The starting design is a nanobody modelled against an acyl-CoA thioesterase, with all three of its binding loops (CDRs) resting on a mostly helical patch.

Target sequence: MQADVIIEIPFHDVDTMNVVWHGHYLKYFEIARCKLLEQFNYNYNQMRASGYAWPVIESHVRYVQGIEFEQKIKVRAILKEWENRLKIEYLILDANTGRRLTKGYTTQVAVNMETREMCFQSPQILLDCLNAWDAFKEHPHG

Starting nanobody: QVQLVESGGGLVQAEGSLRLSCLVSGDIANIFLMGWYRQAPGKQREFVARIFNNGKIDYADSVRGRFTISKDNSKKTLYLQMGSLQPEDTAVYYCRLIAGREYWGQGTQVTVSS

Modelled complex:
Amino acid sequence: MQADVIIEIPFHDVDTMNVVWHGHYLKYFEIARCKLLEQFNYNYNQMRASGYAWPVIESHVRYVQGIEFEQKIKVRAILKEWENRLKIEYLILDANTGRRLTKGYTTQVAVNMETREMCFQSPQILLDCLNAWDAFKEHPHG
Amino acid sequence: QVQLVESGGGLVQAEGSLRLSCLVSGDIANIFLMGWYRQAPGKQREFVARIFNNGKIDYADSVRGRFTISKDNSKKTLYLQMGSLQPEDTAVYYCRLIAGREYWGQGTQVTVSS
Repeated sequence: MQADVIIEIPFHDVDTMNVVWHGHYLKYFEIARCKLLEQFNYNYNQMRASGYAWPVIESHVRYVQGIEFEQKIKVRAILKEWENRLKIEYLILDANTGRRLTKGYTTQVAVNMETREMCFQSPQILLDCLNAWDAFKEHPHG
Repeated sequence: QVQLVESGGGLVQAEGSLRLSCLVSGDIANIFLMGWYRQAPGKQREFVARIFNNGKIDYADSVRGRFTISKDNSKKTLYLQMGSLQPEDTAVYYCRLIAGREYWGQGTQVTVSS
């Protein structure tokens, strides 16, 4: 239950030391997250159509090795939790060597757009989308 | 105000067929999902079939191959064609709609006799 995206680091993402500024890592995570969410038809447009906002309430990034201009990276988003929160783990690998460069996670919570209340359990519509997704149906998860 | 009204339920003998309809009344836009659920006496409501906005159709394993979900956008109606009915299909069948929020119909009774 994962998605990969290949990103070639553009010049405007690096600082004067030719290293990616730490804030852009969340952008790379989001690109991979959108690829993952599209696999089960629940990206941001579908979330809105379902009547839920899914704000990120927690982000964690561990910078193992810096990323440089023109480096080609593979960003992997992995679905980890869905019952109460949407937790997605990330790996950033050097696309050529497979070396681990970064790891992290985000946690999103459903907020009912009509009532503006945070959901303690993920809404049924998330499970509907997941249960229609072959990768999720084939995965033993209880 | 959006309302879902199911019809087409009734009493049928085993191996029989029924066609359920769900009429969507009121102004509705951006439908993400339409589907059918059922609840037998003393049991929890369970998924039967659904259609997503991208055209993907999904069925519960217990009904796959016997039931067919479809819709007619011009009539604003969702259908469930039920074939090869068995006594365990006896339940109240509910229409469900997701379009900015969740809507449920009041349900229609299906009773399958042996």

Every structure and outcome here is a computed prediction, untested in the laboratory. Numbering runs sequentially along each chain and follows no antibody scheme.

In CDR1, the binder's F32 nestles among target residues Y42, Q46, A49, S50, I125 and C129. CDR2 meets the target's N41, D128, C129 and A132, while CDR3 reaches its A49, S50, E114 and D128. Each mutant below edits the binder and is compared with the parent, meaning the best design so far.

Q: The binder's N30, in CDR1, only grazes target A49. What does N30D do?

A: It is expected to help, and this mutant becomes the parent. D30 makes no lasting contact with the target, so contacts do not explain the gain. The added negative charge may act indirectly.

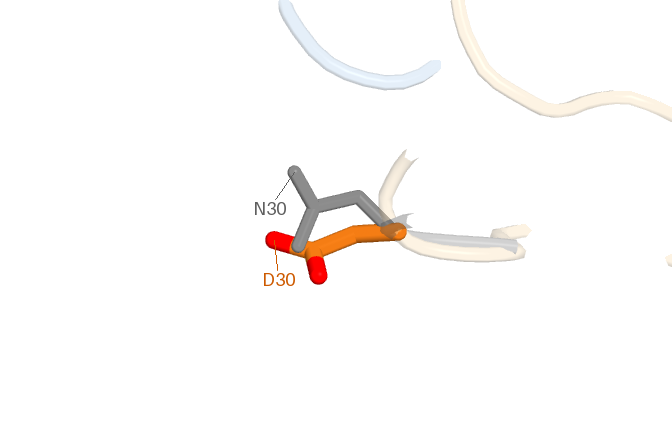
N30D, with the old side chain gray and the new one orange; target residues, blue in other close-ups, are too distant to draw. The close-ups each come from a single predicted structure, whose polar contacts are dashed; the discussion ignores those that don't recur across predictions.

Q: F32 lies against the target's Y42, I125 and their neighbours, and R50 in CDR2 holds target D128 by a salt bridge and a hydrogen bond to its backbone. How does F32W/R50Y fare?

A: The pair is expected to hurt badly, and no reliable binding pose emerges. Tryptophan may be too bulky, and tyrosine cannot form the salt bridge, but their effects cannot be separated.

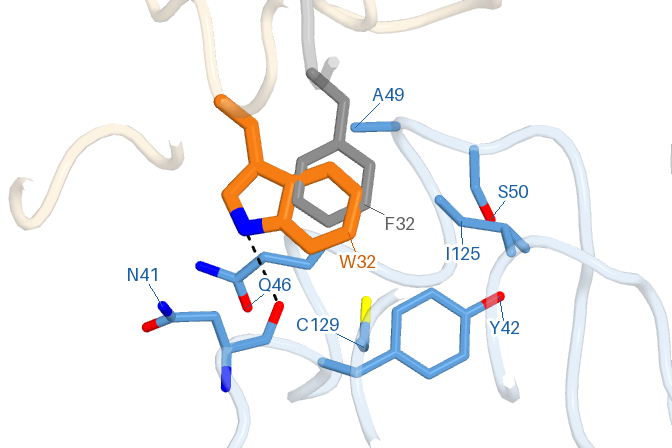
F32W among target N41, Y42, Q46, A49, S50, I125 and C129.

Q: N53 in CDR2 hydrogen-bonds to target N41, and G100 in CDR3 bonds backbone to backbone with target A49. What about N53Y/G100P?

A: This mutant is expected to hurt greatly, leaving the binder's placement uncertain. Proline restricts the backbone and lacks an amide hydrogen, which could disrupt the A49 bond, though the large tyrosine may contribute.

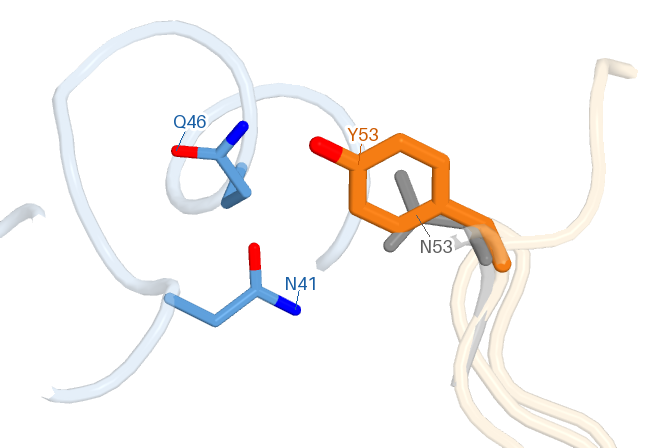
N53Y laid onto the parent's pose, near target N41 and Q46.

Q: L33 in CDR1 brushes target I125 and D128, while K56 in CDR2 hydrogen-bonds to the backbone of target A132. What follows from L33I/K56L?

A: Together they are expected to hurt. The binder's I33 and I98 now both press against target I125, but L56 hardly reaches A132. Leucine's side chain cannot hydrogen-bond, and that loss may outweigh the added packing.

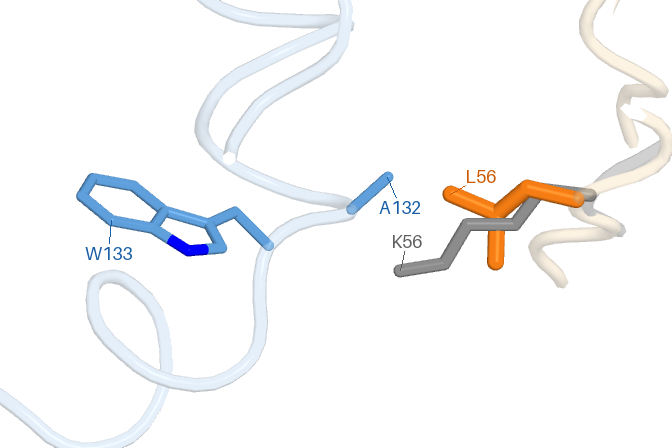
K56L beside target A132 and W133.

Q: What happens when G100T alone replaces the glycine that pairs with the backbone of target A49?

A: The edit is expected to hurt severely, with no dependable pose. Glycine allows tight approaches and unusual backbone angles, and a branched side chain probably interferes with one or both.

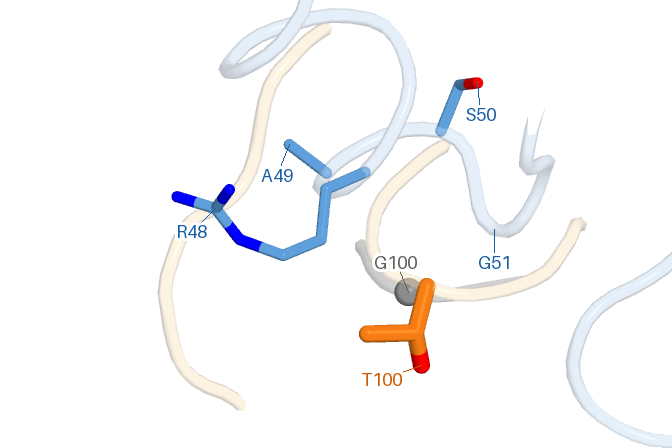
G100T laid onto the parent's pose, by target R48, A49, S50 and G51.

Q: K56 donates a hydrogen bond to the backbone of target A132. How does K56R, which keeps the positive charge, compare?

A: It is expected to hurt a great deal. R56 retains the bond and adds a salt bridge to target D134, but also sits near the target's positive K137. Repulsion there may cost more than the bridge provides.

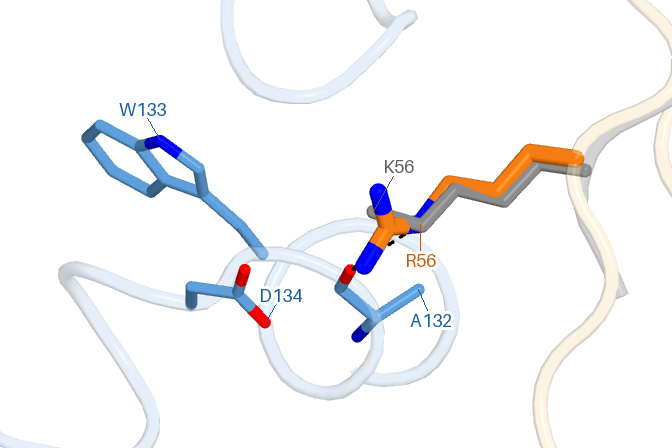
K56R with target A132, W133 and D134.

Q: N54 in CDR2 skims target N41, and R96 in CDR3 forms a salt bridge with target D128. What comes of N54D/R96Q?

A: The combination is expected to hurt sharply. D54 still only skims N41 and Q96 loses steady contact, although the binder's D30 now leans on target A49. The missing salt bridge is the likeliest cause, but neither edit is tried alone.

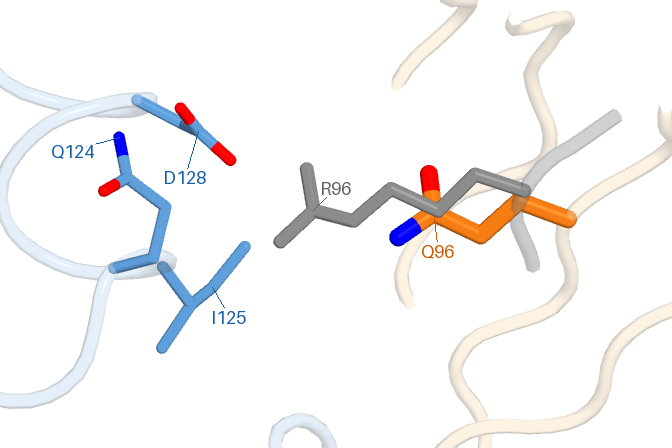
R96Q near target Q124, I125 and D128.

Q: F32 touches target Y42, I125 and nearby residues, and F52 in CDR2 rests on target C129 and A132. What if F32Y/F52Y adds a hydroxyl to each ring?

A: These additions are expected to hurt heavily, and the complex cannot be modelled with confidence. Burying a hydroxyl without a hydrogen-bond partner is costly, which could apply at either position.

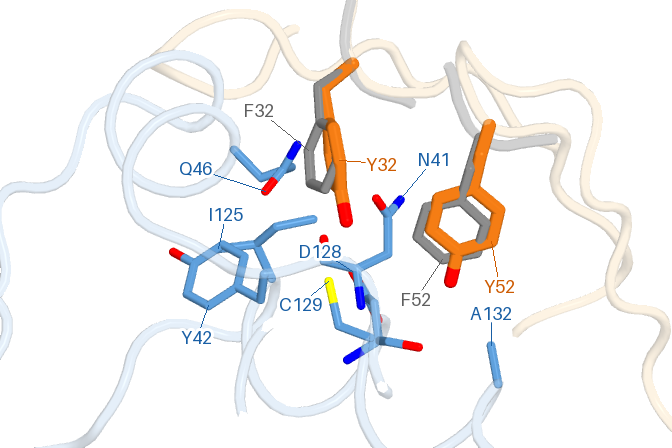
F32Y/F52Y laid onto the parent's pose, with target residues including Y42, I125, C129 and A132.

Q: I98 in CDR3 sits against target S50. What is the effect of I98E?

A: Glutamate here is expected to hurt badly, and no trustworthy pose is found. A charged group probably gives up favorable contact with water in this spot and gets little in return.

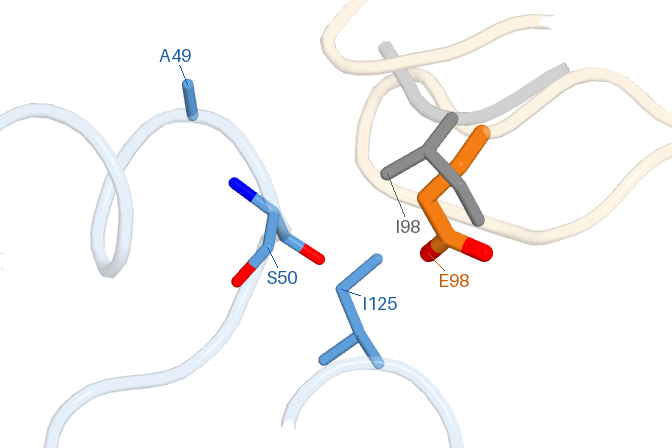
I98E beside target A49, S50 and I125.

Q: F32's ring and G100's backbone both meet target A49. How does F32Y/G100V turn out?

A: It is expected to hurt greatly, with the binding arrangement unresolved. Valine is branched like threonine and may cause the same trouble at position 100. The tyrosine's share is unknown.

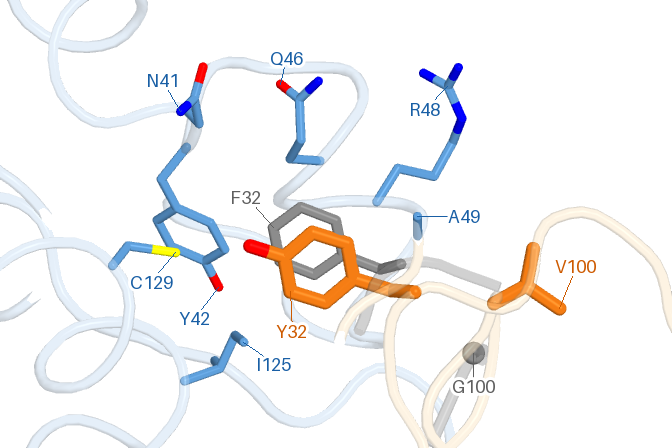
F32Y/G100V with target residues including Y42, R48, A49 and I125.

Q: N53 hydrogen-bonds to target N41. What does N53T change?

A: The edit is expected to make little difference, so the parent stays. T53 has no stable target contact, suggesting that this hydrogen bond is dispensable.

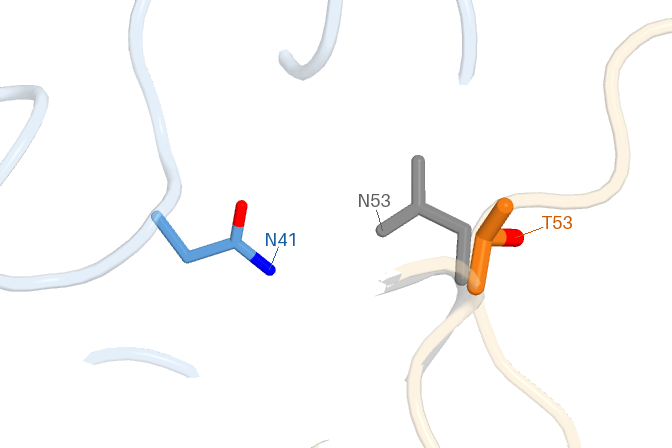
N53T near target N41.

Q: In CDR2, K56 bonds to the backbone of target A132, and D58 lies against the same residue. What about K56L/D58E?

A: This pair is expected to hurt severely, and no clear pose results. Leucine again removes a hydrogen-bond donor, and the longer glutamate may fit poorly as well.

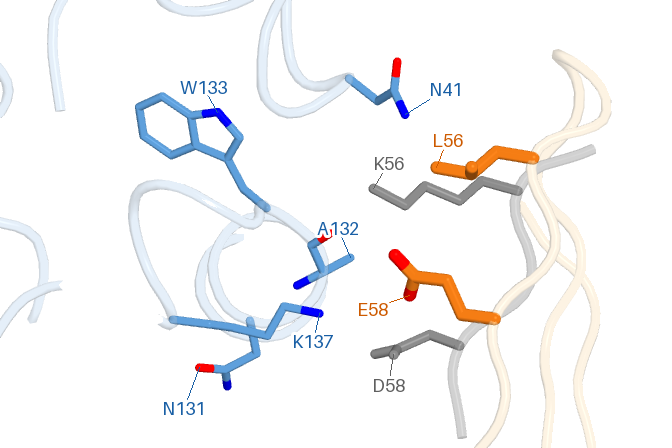
K56L/D58E with target N41, N131, A132, W133 and K137.

Q: F52 covers target C129 and A132, while G100 bonds to target A49. Where does F52I/G100N lead?

A: The mutant is expected to hurt a great deal and cannot be placed reliably. Losing the flat ring, the flexible glycine or both could be responsible.

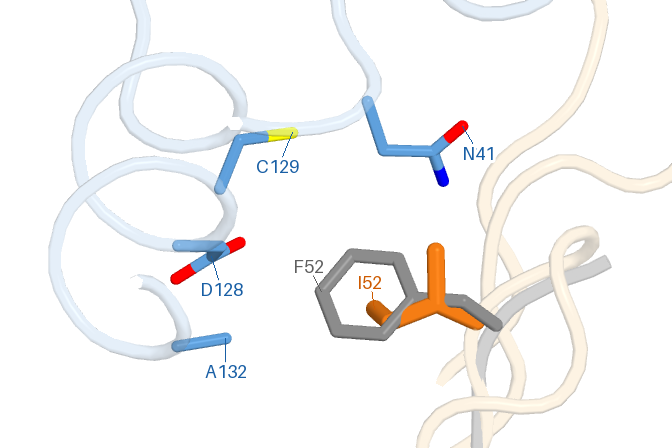
F52I laid onto the parent's pose, near target N41, D128, C129 and A132.

Q: What does F52Y do by itself to the ring that rests on target C129 and A132?

A: One hydroxyl is expected to hurt heavily, leaving no convincing pose. This surface seems to offer too little room, or no suitable partner, for a polar tip.

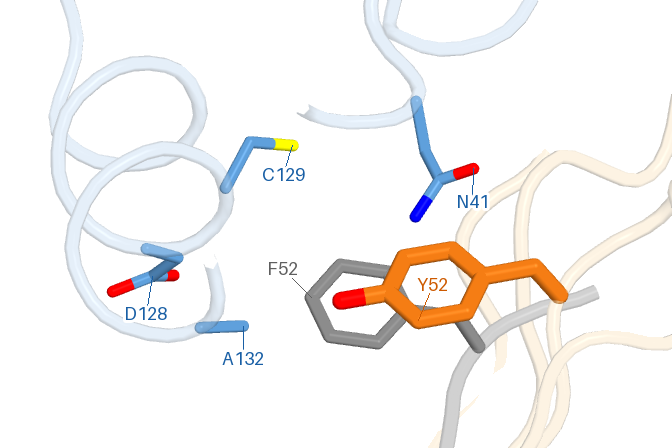
F52Y with target N41, D128, C129 and A132.

Q: F32 spans two stretches of the target, around Y42 and around I125. How does F32I fare?

A: Though still hydrophobic, isoleucine is expected to hurt badly, and the pose becomes uncertain. A shorter, branched side chain probably cannot bridge both stretches as the ring does.

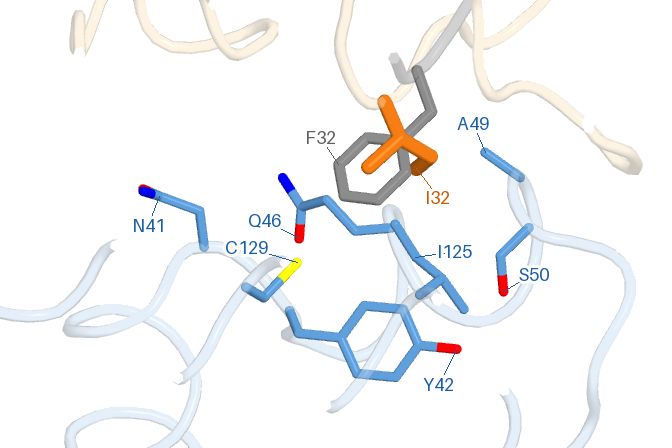
F32I among target residues including Y42, Q46, I125 and C129.

Q: F52 and D58 both touch target A132, and F52 also touches target C129. What results from F52L/D58V?

A: These edits are expected to hurt greatly, with no well-defined complex. Leucine may cover the surface less well than phenylalanine, though losing the aspartate could matter too.

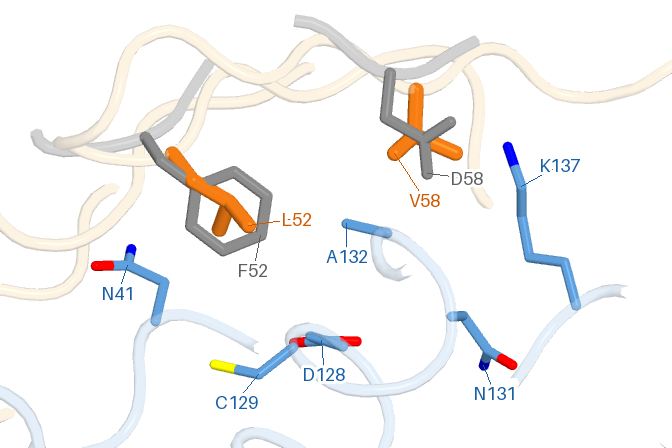
F52L/D58V with target residues including D128, C129, A132 and K137.

Q: N53 hydrogen-bonds to target N41, which N54 only brushes. What does N53E/N54P do?

A: It is expected to hurt. E53 makes only glancing contact with N41, and P54 has no steady partner. Since N53T loses the same bond harmlessly, proline's rigidity or glutamate's length is a likelier cause.

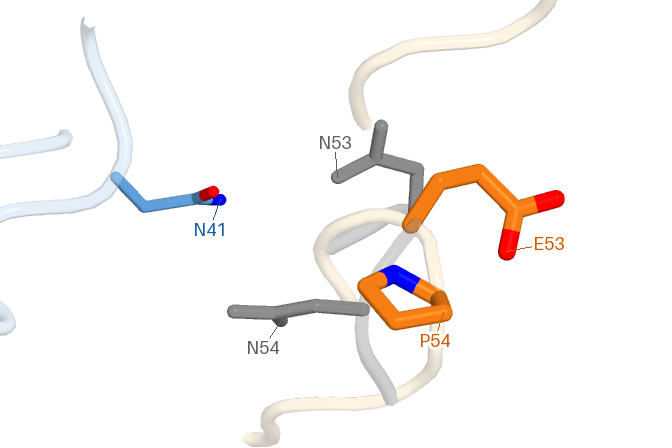
N53E/N54P near target N41.

Q: N53 bonds to target N41, and I98 rests on target S50. How does N53D/I98V compare with the parent?

A: The pair is expected to help, and both edits are kept. D53 preserves the N41 hydrogen bond, V98 touches both S50 and target I125, and the binder's L33 now settles against I125 too. The smaller valine may let the loops sit closer, but neither edit can be credited alone.

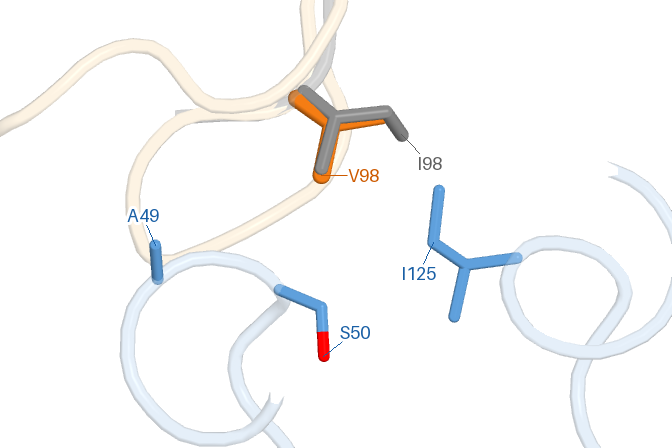
I98V with target A49, S50 and I125.

The best design overall is N30D/N53D/I98V. Relative to the start, these edits together are expected to help greatly, and the modelled interface carries moderate confidence.

Final nanobody: QVQLVESGGGLVQAEGSLRLSCLVSGDIADIFLMGWYRQAPGKQREFVARIFDNGKIDYADSVRGRFTISKDNSKKTLYLQMGSLQPEDTAVYYCRLVAGREYWGQGTQVTVSS

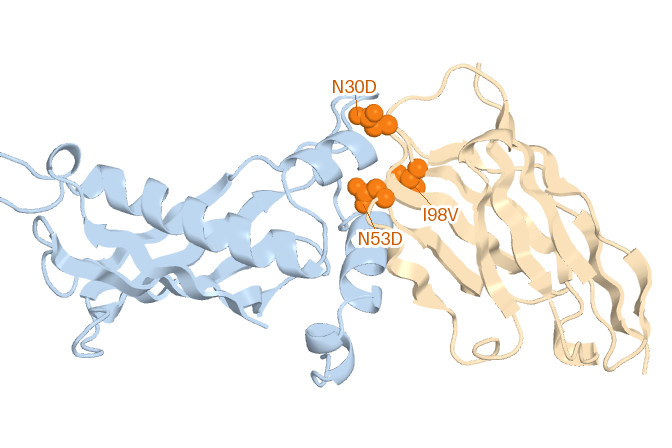
The final complex, with the target pale blue, the binder pale orange and the N30D/N53D/I98V side chains as orange spheres.

Against this target, the predictions favor phenylalanine at binder positions 32 and 52, one bridging the target's Y42 and I125 region and the other covering its C129 and A132. Beside these, they favor a compact hydrophobic residue at binder position 98 and glycine at 100, against the backbone of target A49. The preferred polar contacts are the binder's R50 and R96 on target D128, though each was edited only in a pair, and its K56 on the backbone of target A132. The binder's R101 pairs with target E114 but was never varied.

Aspartate is favored at binder position 30, and at 53 in company with V98. The predictions argue against reshaping either phenylalanine, adding a side chain at 100, placing a negative charge at 98 or lengthening K56 to arginine near target K137.